Client: The target is the bifunctional protein PaaZ, with this sequence: MSTVPTVEQRGLWFEEFEEGTTYLHRPGRTVTEADNTMFTTQTMNTQPLHLDAAWAAEQPGFRGERLVNSMFTLSTVVGLSVSQLTLGTIVANLGFTSVTFPSPMFHGDTLYAETLCVSTRLSSSRPGQGIVELRHTGRNQDGTVVCTAVRSTLVQCRPTGGGS

The starting minibinder is: GEEGFNELQWLQFFNQIQQEAQEVIIELPGKDKESEFKIKQPFYDDETGLVVVVADVTVKVRADGTPSMTINIREATDDDN

Co-folded model of the target and the binder:
């Protein structure tokens, strides 16, 4: 093991984030009825919007289908960014400042995510760490924006020391 | 500032907002015209009992029945207490 060259998959160190760059995440994630039902019931949300197909069929604008739970969409948009941006390099999610759901998702839709690095700054109170402001955007297969989320993250700086 | 909620706390926070917004969406009448409803959702510090974070939530139901929601999250000010 130690004699074989290896490359470990990771997100970006703080210094690798570039303000103004948009990172496109792939693959997309197709959302199923099972996803929606499981998430909604696991979080004890009993609203008919997500669970009652007979009720949903009578609602204008629902295209004869239950809506995908917006919190599932938010969680999945953030999750789609993890492998490229934050895996093993994030210290903390410092919080969201804006979350929008401009259009709904429906079963069978595919969610694609992208992330803009809005700003970066070194932490004044946490040596070796920086704060990265990210704007996540989720789009369906037609390019329609279904979710945006602006959040700040505490990210580890590139490790230093004798290792180079 | 640089301290934050863990991921479970954020999920619980958003689930609470979603539940209140969904109740509004279900009960809005007249899907032939756009309706808008605003919710202010506070979050309290357990030790002080003061509001420390506020979510300003706008829920819209478009004329065709399609819902949308915007959540803006800010630190509380003196006016929030």
């Amino acid at each position: 093991m130690s004699t074989v060259p290896t490359v470990e998959q990771r997100g970006l160190w703080f210094e690798e984030f570039e303000e103004g760059t948009t990172y496109l995440h792939r693959p997309g994630r197709t959302v199923t009825e099972a996803d929606n039902t499981m998430f909604t019931t696991q979080t004890m949300n009993t609203q008919p919007l997500h669970l009652d197909a007979a009720w949903a069929a009578e609602q204008p604008g629902f295209r004869g289908e239950r809506l995908v739970n917006s919190m599932f969409t938010l969680s999945t948009v953030v999750g789609l960014s993890v492998s490229q941006l934050t895996l093993g390099t994030i210290v903390a999610n410092l919080g969201f400042t804006s979350v929008t759901f401009p259009s709904p998702m429906f079963h069978g839709d595919t969610l694609y995510a992208e992330t803009l690095c809005v700003s970066t700054r070194l932490s004044s109170s946490r040596p070796g760490q920086g704060i990265v402001e990210l704007r996540h955007t989720g789009r369906n297969q037609d390019g329609t924006v279904v979710c945006t989320a602006v959040r700040s993250t505490l990210v580890q700086c590139r490790p230093t020391g004798g290792g180079s | 500032g640089e301290e934050g909620f863990n991921e479970l706390q954020w999920l619980q926070f958003f689930n609470q907002i979603q539940q209140e917004a969904q109740e509004v969406i279900i009960e809005l009448p007249g899907k032939d015209k756009e309706s808008e409803f605003k919710i202010k959702q506070p979050f309290y510090d357990d030790e002080t009992g003061l509001v420390v974070v506020v979510a300003d939530v706008t829920v819209k139901v478009r004329a065709d029945g399609t819902p949308s929601m915007t959540i803006n999250i800010r630190e509380a000010t003196d006016d929030d207490n």

Consultant: All structures and outcomes discussed here come from computation, not from experiment.

Client: The first trial changes binder Pro67 to Tyr. What happens?

Consultant: Predicted binding is weaker. Pro67, in the binder's third strand, rests against target Leu67. The tyrosine variant cannot be placed reliably on the target, so contacts offer no explanation. The starting design remains the incumbent, the best so far.

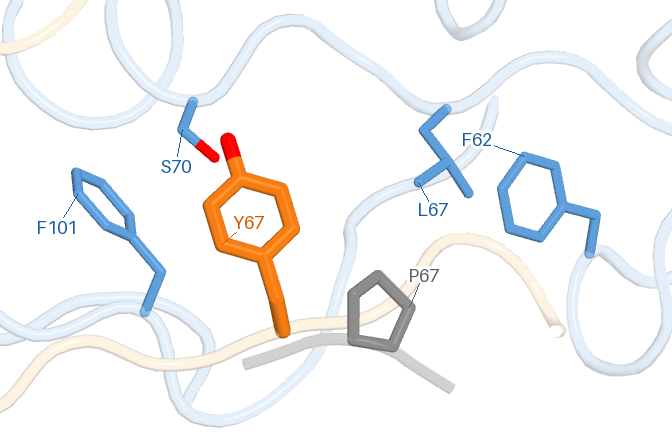
Pro67 to Tyr is overlaid on the earlier pose near target Leu67 and Ser70, with the old side chain gray, the new one orange and target residues blue. Throughout, dashed lines are the polar contacts of just the one model drawn; the text counts only contacts that most of the models share.

Client: What about Asn15 to His with Pro29 to Leu?

Consultant: The pair is computed to be strongly favorable and gives the new incumbent. In a binder loop, Pro29 makes no lasting contact, whereas leucine lies against target Trp55 and Phe62. On the binder's helix, either residue at position 15 only grazes target Thr43. Covering two aromatic rings with a hydrophobic side chain is a plausible benefit, although neither edit is tested alone.

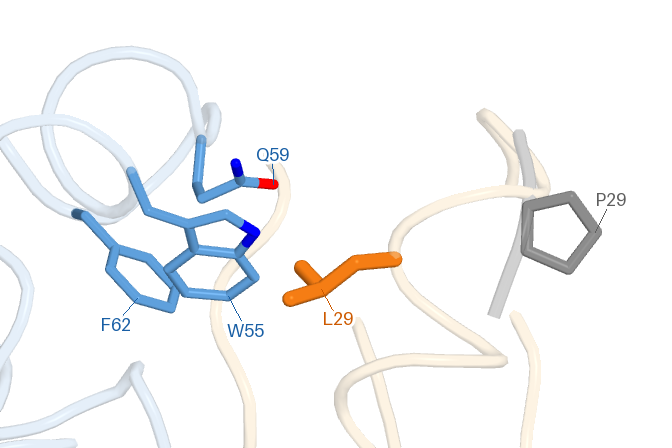
Pro29 to Leu is shown near target Trp55, Gln59 and Phe62, with the old binder overlaid on the new pose.

Client: And Gln18 to Asn with Ile26 to Phe?

Consultant: That variant is predicted to bind far more weakly and is dropped. Both positions are on the helix. Gln18 hydrogen-bonds to target Asn45, Asn69 and Ser70, while asparagine, probably too short to reach them, keeps only the contact with target Met71. Phe26 still meets target Trp55 but loses the isoleucine's contact with target Pro48. Either edit could contribute.

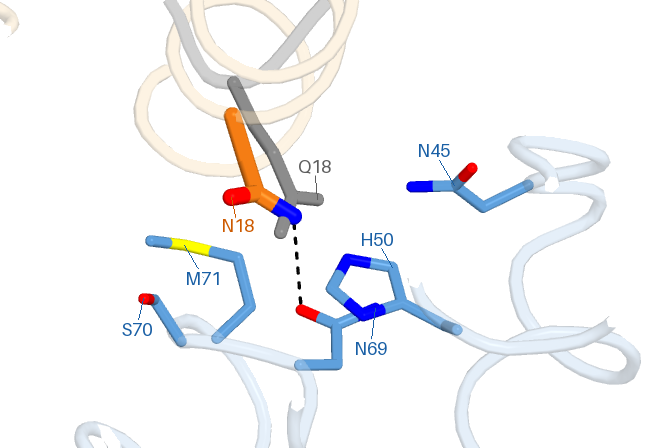
Gln18 to Asn is shown among target Asn45, Asn69, Ser70 and Met71.

Client: How does Gln18 to Ser fare alongside Leu29 to Met?

Consultant: The combination is predicted to be harmful, so the incumbent stays. Serine also lacks the glutamine's hydrogen bonds. Methionine keeps the contacts with target Trp55 and Phe62 and adds target Gln59, which makes the shortened side chain at position 18 the likelier cause.

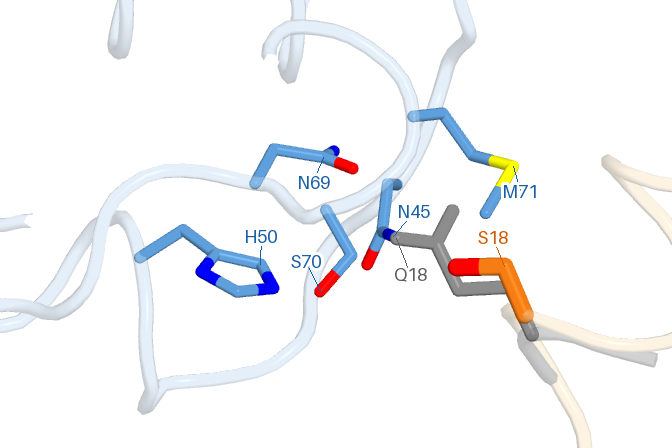
Gln18 to Ser appears beside target Asn45, Asn69, Ser70 and Met71.

Client: The next trial combines Trp10 to Val, Phe14 to Asp, Arg62 to His and Pro67 to Asn. What is the result?

Consultant: Predicted binding is much weaker, and nothing is kept. In the incumbent's helix, Trp10 covers target Gly95 and Phe96, and Phe14 nestles among target Met71, Leu74, Phe96 and Val99. From the strands, Arg62 hydrogen-bonds to the backbone of target Pro102, and Pro67 touches target Leu67. The variant has no trustworthy bound structure. A charge in Phe14's hydrophobic site is probably costly, but the four effects cannot be separated.

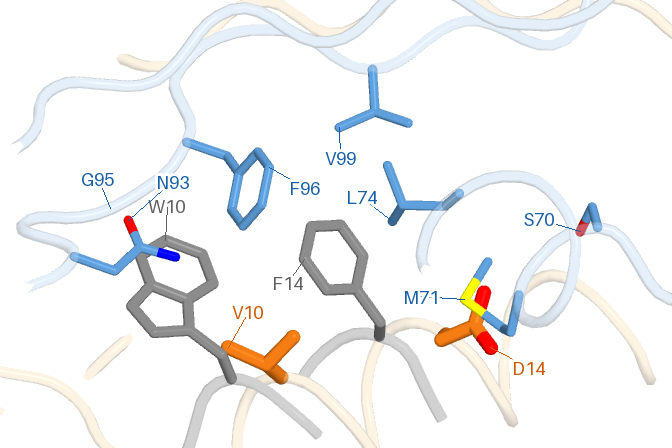
Phe14 to Asp and Trp10 to Val are overlaid on the earlier pose near target Met71, Leu74, Gly95, Phe96 and Val99.

Client: What does Leu29 to Ile do alone?

Consultant: It is predicted to be harmless but no real gain, so leucine stays. Isoleucine keeps target Phe62 and trades target Trp55 for Gln59. This patch seems to accept either aliphatic shape.

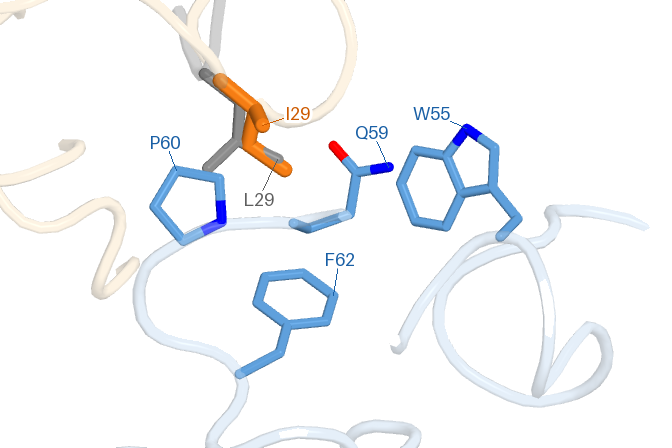
Leu29 to Ile is drawn with target Trp55, Gln59 and Phe62.

Client: And Glu3 to Arg with His15 to Arg?

Consultant: Predicted binding is about the same, and the incumbent stands. Loop position 3 only brushes target Leu94 with either charge. Arg15 gains a hydrogen bond to the backbone of target Thr43, but the pair shows no net benefit from it.

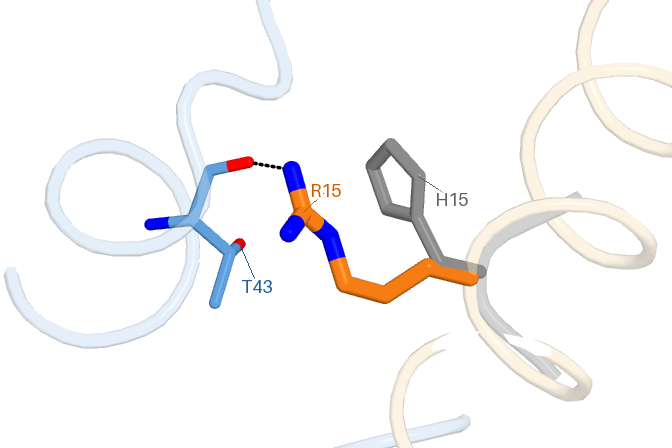
His15 to Arg is shown next to target Thr43.

Client: What comes of Glu3 to Tyr, Glu23 to Ser, Leu29 to Trp and Asp64 to Leu?

Consultant: Together they are computed to be very unfavorable and are discarded. In the incumbent, Glu3 and Glu23 hardly reach the target, Leu29 sits on the aromatic patch, and loop residue Asp64 shares a backbone hydrogen bond with target Gly61. Tryptophan may be too bulky at position 29, but with four edits and no dependable model of the complex, that is a guess.

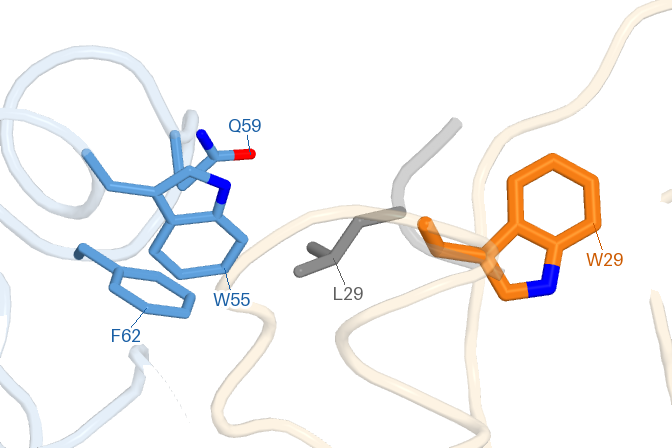
Leu29 to Trp is overlaid on the earlier pose beside target Trp55, Gln59 and Phe62.

Client: How about Gln22 to Asp?

Consultant: This variant is predicted to bind more tightly and becomes the incumbent. From the helix, aspartate keeps the hydrogen bonds to target Asn45 and His50 and the contacts with target Gln47 and Leu49, and now also presses against that histidine. A compact, charged acceptor may fit this polar site better. Its neighbors adjust too: binder Gln19 meets target Asn45, while binder Gln18 gives up hydrogen bonds to target Asn45 and Asn69 and gains one to the backbone of target Ser70.

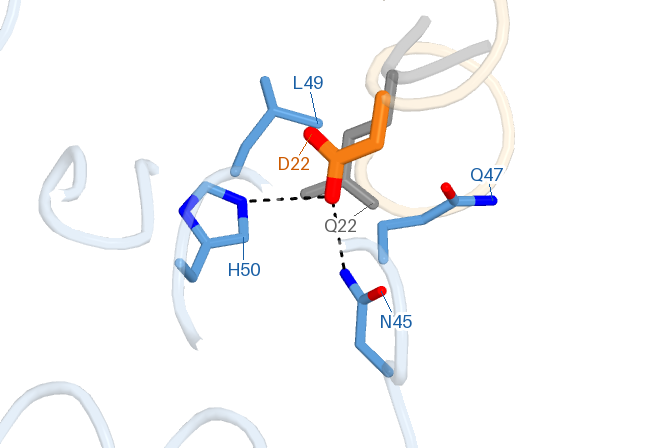
Gln22 to Asp is shown among target Asn45, Gln47, Leu49 and His50.

Client: What does Pro67 to Tyr do on this incumbent?

Consultant: Here it is computed to be neutral and is not adopted. Tyrosine keeps the contact with target Leu67 and hydrogen-bonds to target Ser70. Meanwhile, binder Asp64 loses its backbone bond to target Gly61, and binder Asp22 loses contact with target Leu49, so gains and losses may cancel. Set beside the first trial, this shows that an edit's predicted effect can depend on the rest of the binder.

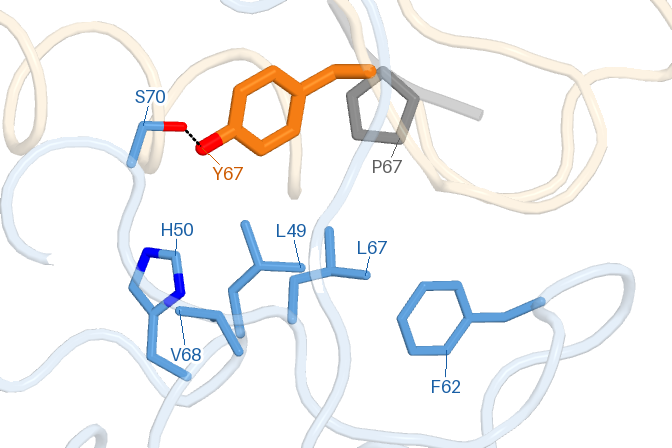
Pro67 to Tyr appears with target Leu49, Phe62, Leu67 and Ser70.

Client: And Asp22 to Met with Asp64 to Leu?

Consultant: Predicted binding is far weaker, so both aspartates stay. Met22 touches target Gln47 but lacks the hydrogen bonds to target Asn45 and His50. Leu64 has no stable contact, and the backbone bond to target Gly61 is gone. Lost polar interactions probably matter, though each edit's share is unknown.

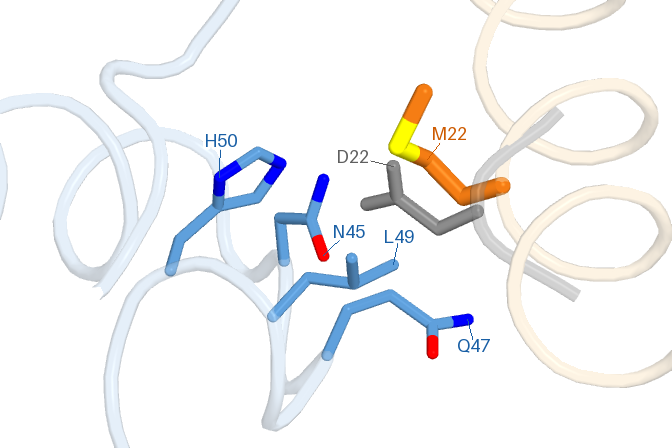
Asp22 to Met is drawn beside target Asn45, Gln47 and His50.

Client: What about Phe5 to His, Glu7 to Asn, His15 to Asn and Pro67 to Tyr?

Consultant: The set is predicted to be helpful, and all four edits enter the incumbent. Binder positions 5 and 7 only skim target Asn93 before and after, and position 15 stays against target Thr43. Tyr67 again bonds to target Ser70, and binder Gln19 gains a hydrogen bond to the backbone of target Thr43. Since the tyrosine alone is neutral, the gain seems to need at least one other edit, but the contacts do not reveal which.

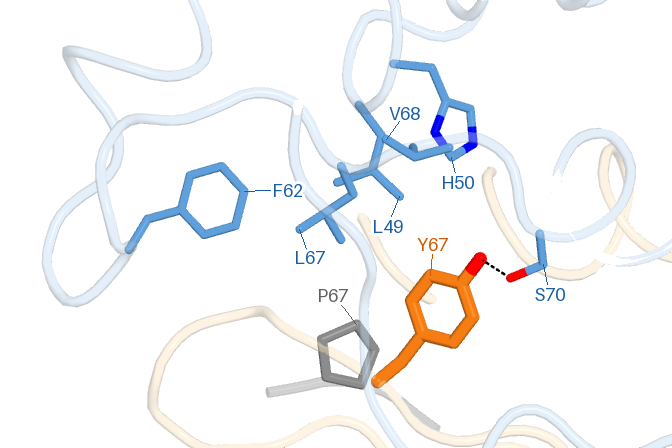
Pro67 to Tyr is shown near target His50, Leu67 and Ser70.

Client: How do Glu3 to Asn, Asp64 to Ile, Tyr67 to Ser and Ile71 to Lys fare?

Consultant: They are predicted to be very harmful as a group, and none is kept. Positions 3 and 64 have only marginal contact in the incumbent. However, Tyr67 engages target Leu67 and Ser70, and Ile71, in the third strand, meets target Val99 through both backbone pairing and packing. Lysine plausibly suits that nonpolar neighbor poorly, but the variant's placement is too uncertain to tell.

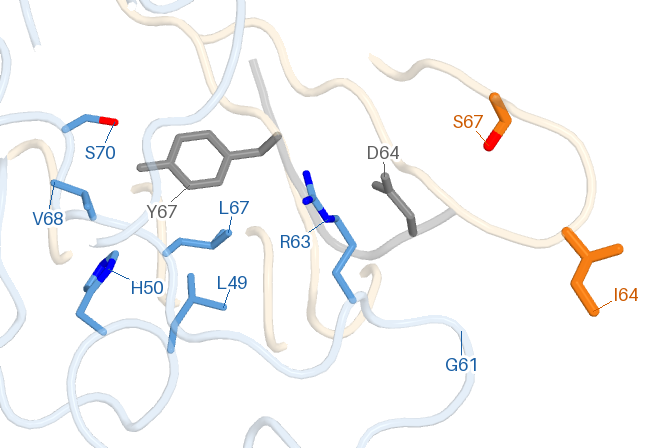
Tyr67 to Ser and Asp64 to Ile are overlaid on the earlier pose near target Gly61, Arg63, Leu67 and Ser70.

Client: What happens with Gln18 to Leu?

Consultant: This single edit is computed to be strongly unfavorable, so glutamine stays. Leucine lies against target Ser70 and Met71, but its side chain cannot hydrogen-bond to that serine's backbone. Farther away, binder Glu2 loses its salt bridge to target Arg121. Taken with the asparagine and serine variants, this suggests that position 18 needs both reach and a polar tip.

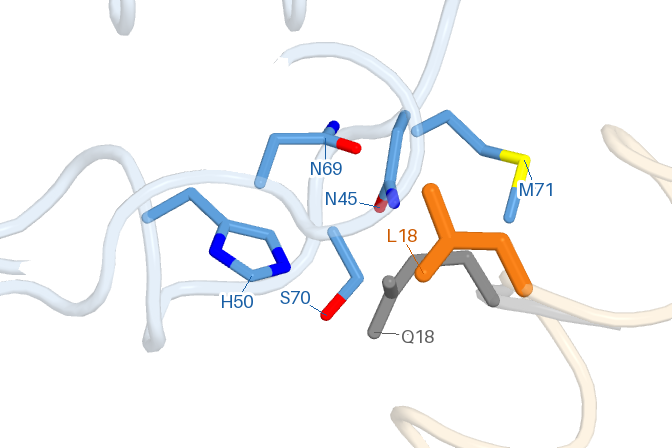
Gln18 to Leu is shown among target Asn69, Ser70 and Met71.

Client: And Asp22 to Leu, Ile26 to Glu, Asp64 to Ser and Ile73 to His?

Consultant: The variant is predicted to bind much more weakly, and the incumbent holds. No reliable complex emerges, so only the old contacts can guide us. Leucine cannot supply Asp22's hydrogen bonds, and glutamate puts a charge where Ile26 meets target Pro48, Leu49 and Trp55. Binder Ile73 lies on target Phe96 and pairs with the backbone of target Thr97, while Asp64 makes little contact. Several mismatches may add up.

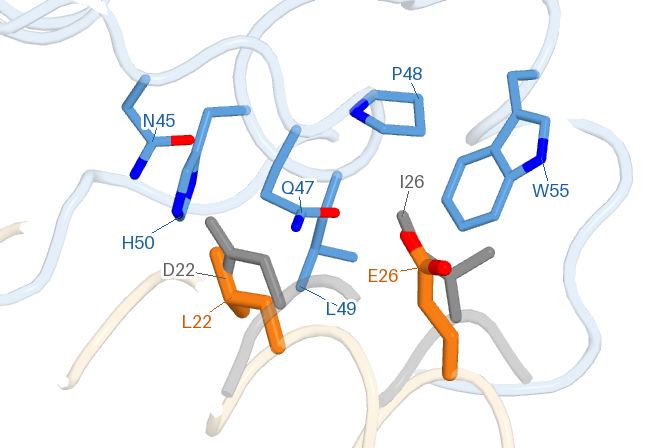
Asp22 to Leu and Ile26 to Glu are drawn with target Asn45, Pro48, Leu49, His50 and Trp55.

Client: Which design is best overall?

Consultant: The one from the twelfth trial, whose predicted binding is far stronger than the start's, with a confidently modelled interface. It carries Phe5 to His, Glu7 to Asn, Gln22 to Asp, Pro29 to Leu and Pro67 to Tyr, with position 15 back to asparagine.

Its sequence is: GEEGHNNLQWLQFFNQIQQEADEVIIELLGKDKESEFKIKQPFYDDETGLVVVVADVTVKVRADGTYSMTINIREATDDDN

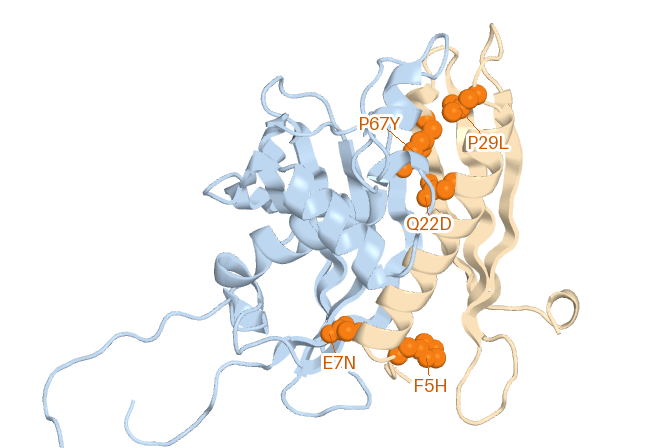
The whole final complex shows the target in pale blue, the binder in pale orange and side chains that differ from the start as orange spheres.

Client: So what does this target want from a binder?

Consultant: The predictions favor a helix with a polar middle flanked by hydrophobic contacts. In the middle, binder Gln18 offers a long polar side chain to target Ser70, and binder Asp22 a short acceptor to target Asn45 and His50. Single edits support both choices. On one side, the binder's aromatic Trp10 and Phe14 cover the surface around target Phe96. On the other, binder Ile26 and a leucine or isoleucine at loop position 29 cover the region around target Trp55.

The models also pair the backbones of binder Met69, Ile71 and Ile73 with target Phe101, Val99 and Thr97, and link binder Glu2 to target Arg121, although no trial isolates these contacts. Binder position 67 accepts proline or, depending on context, tyrosine.

The predictions argue against shortening Gln18 or making position 18 or 22 hydrophobic. Charges at binder positions 14, 26 and 71 and tryptophan at 29 also look risky. Apart from leucine at 18, these warnings rest on combined edits.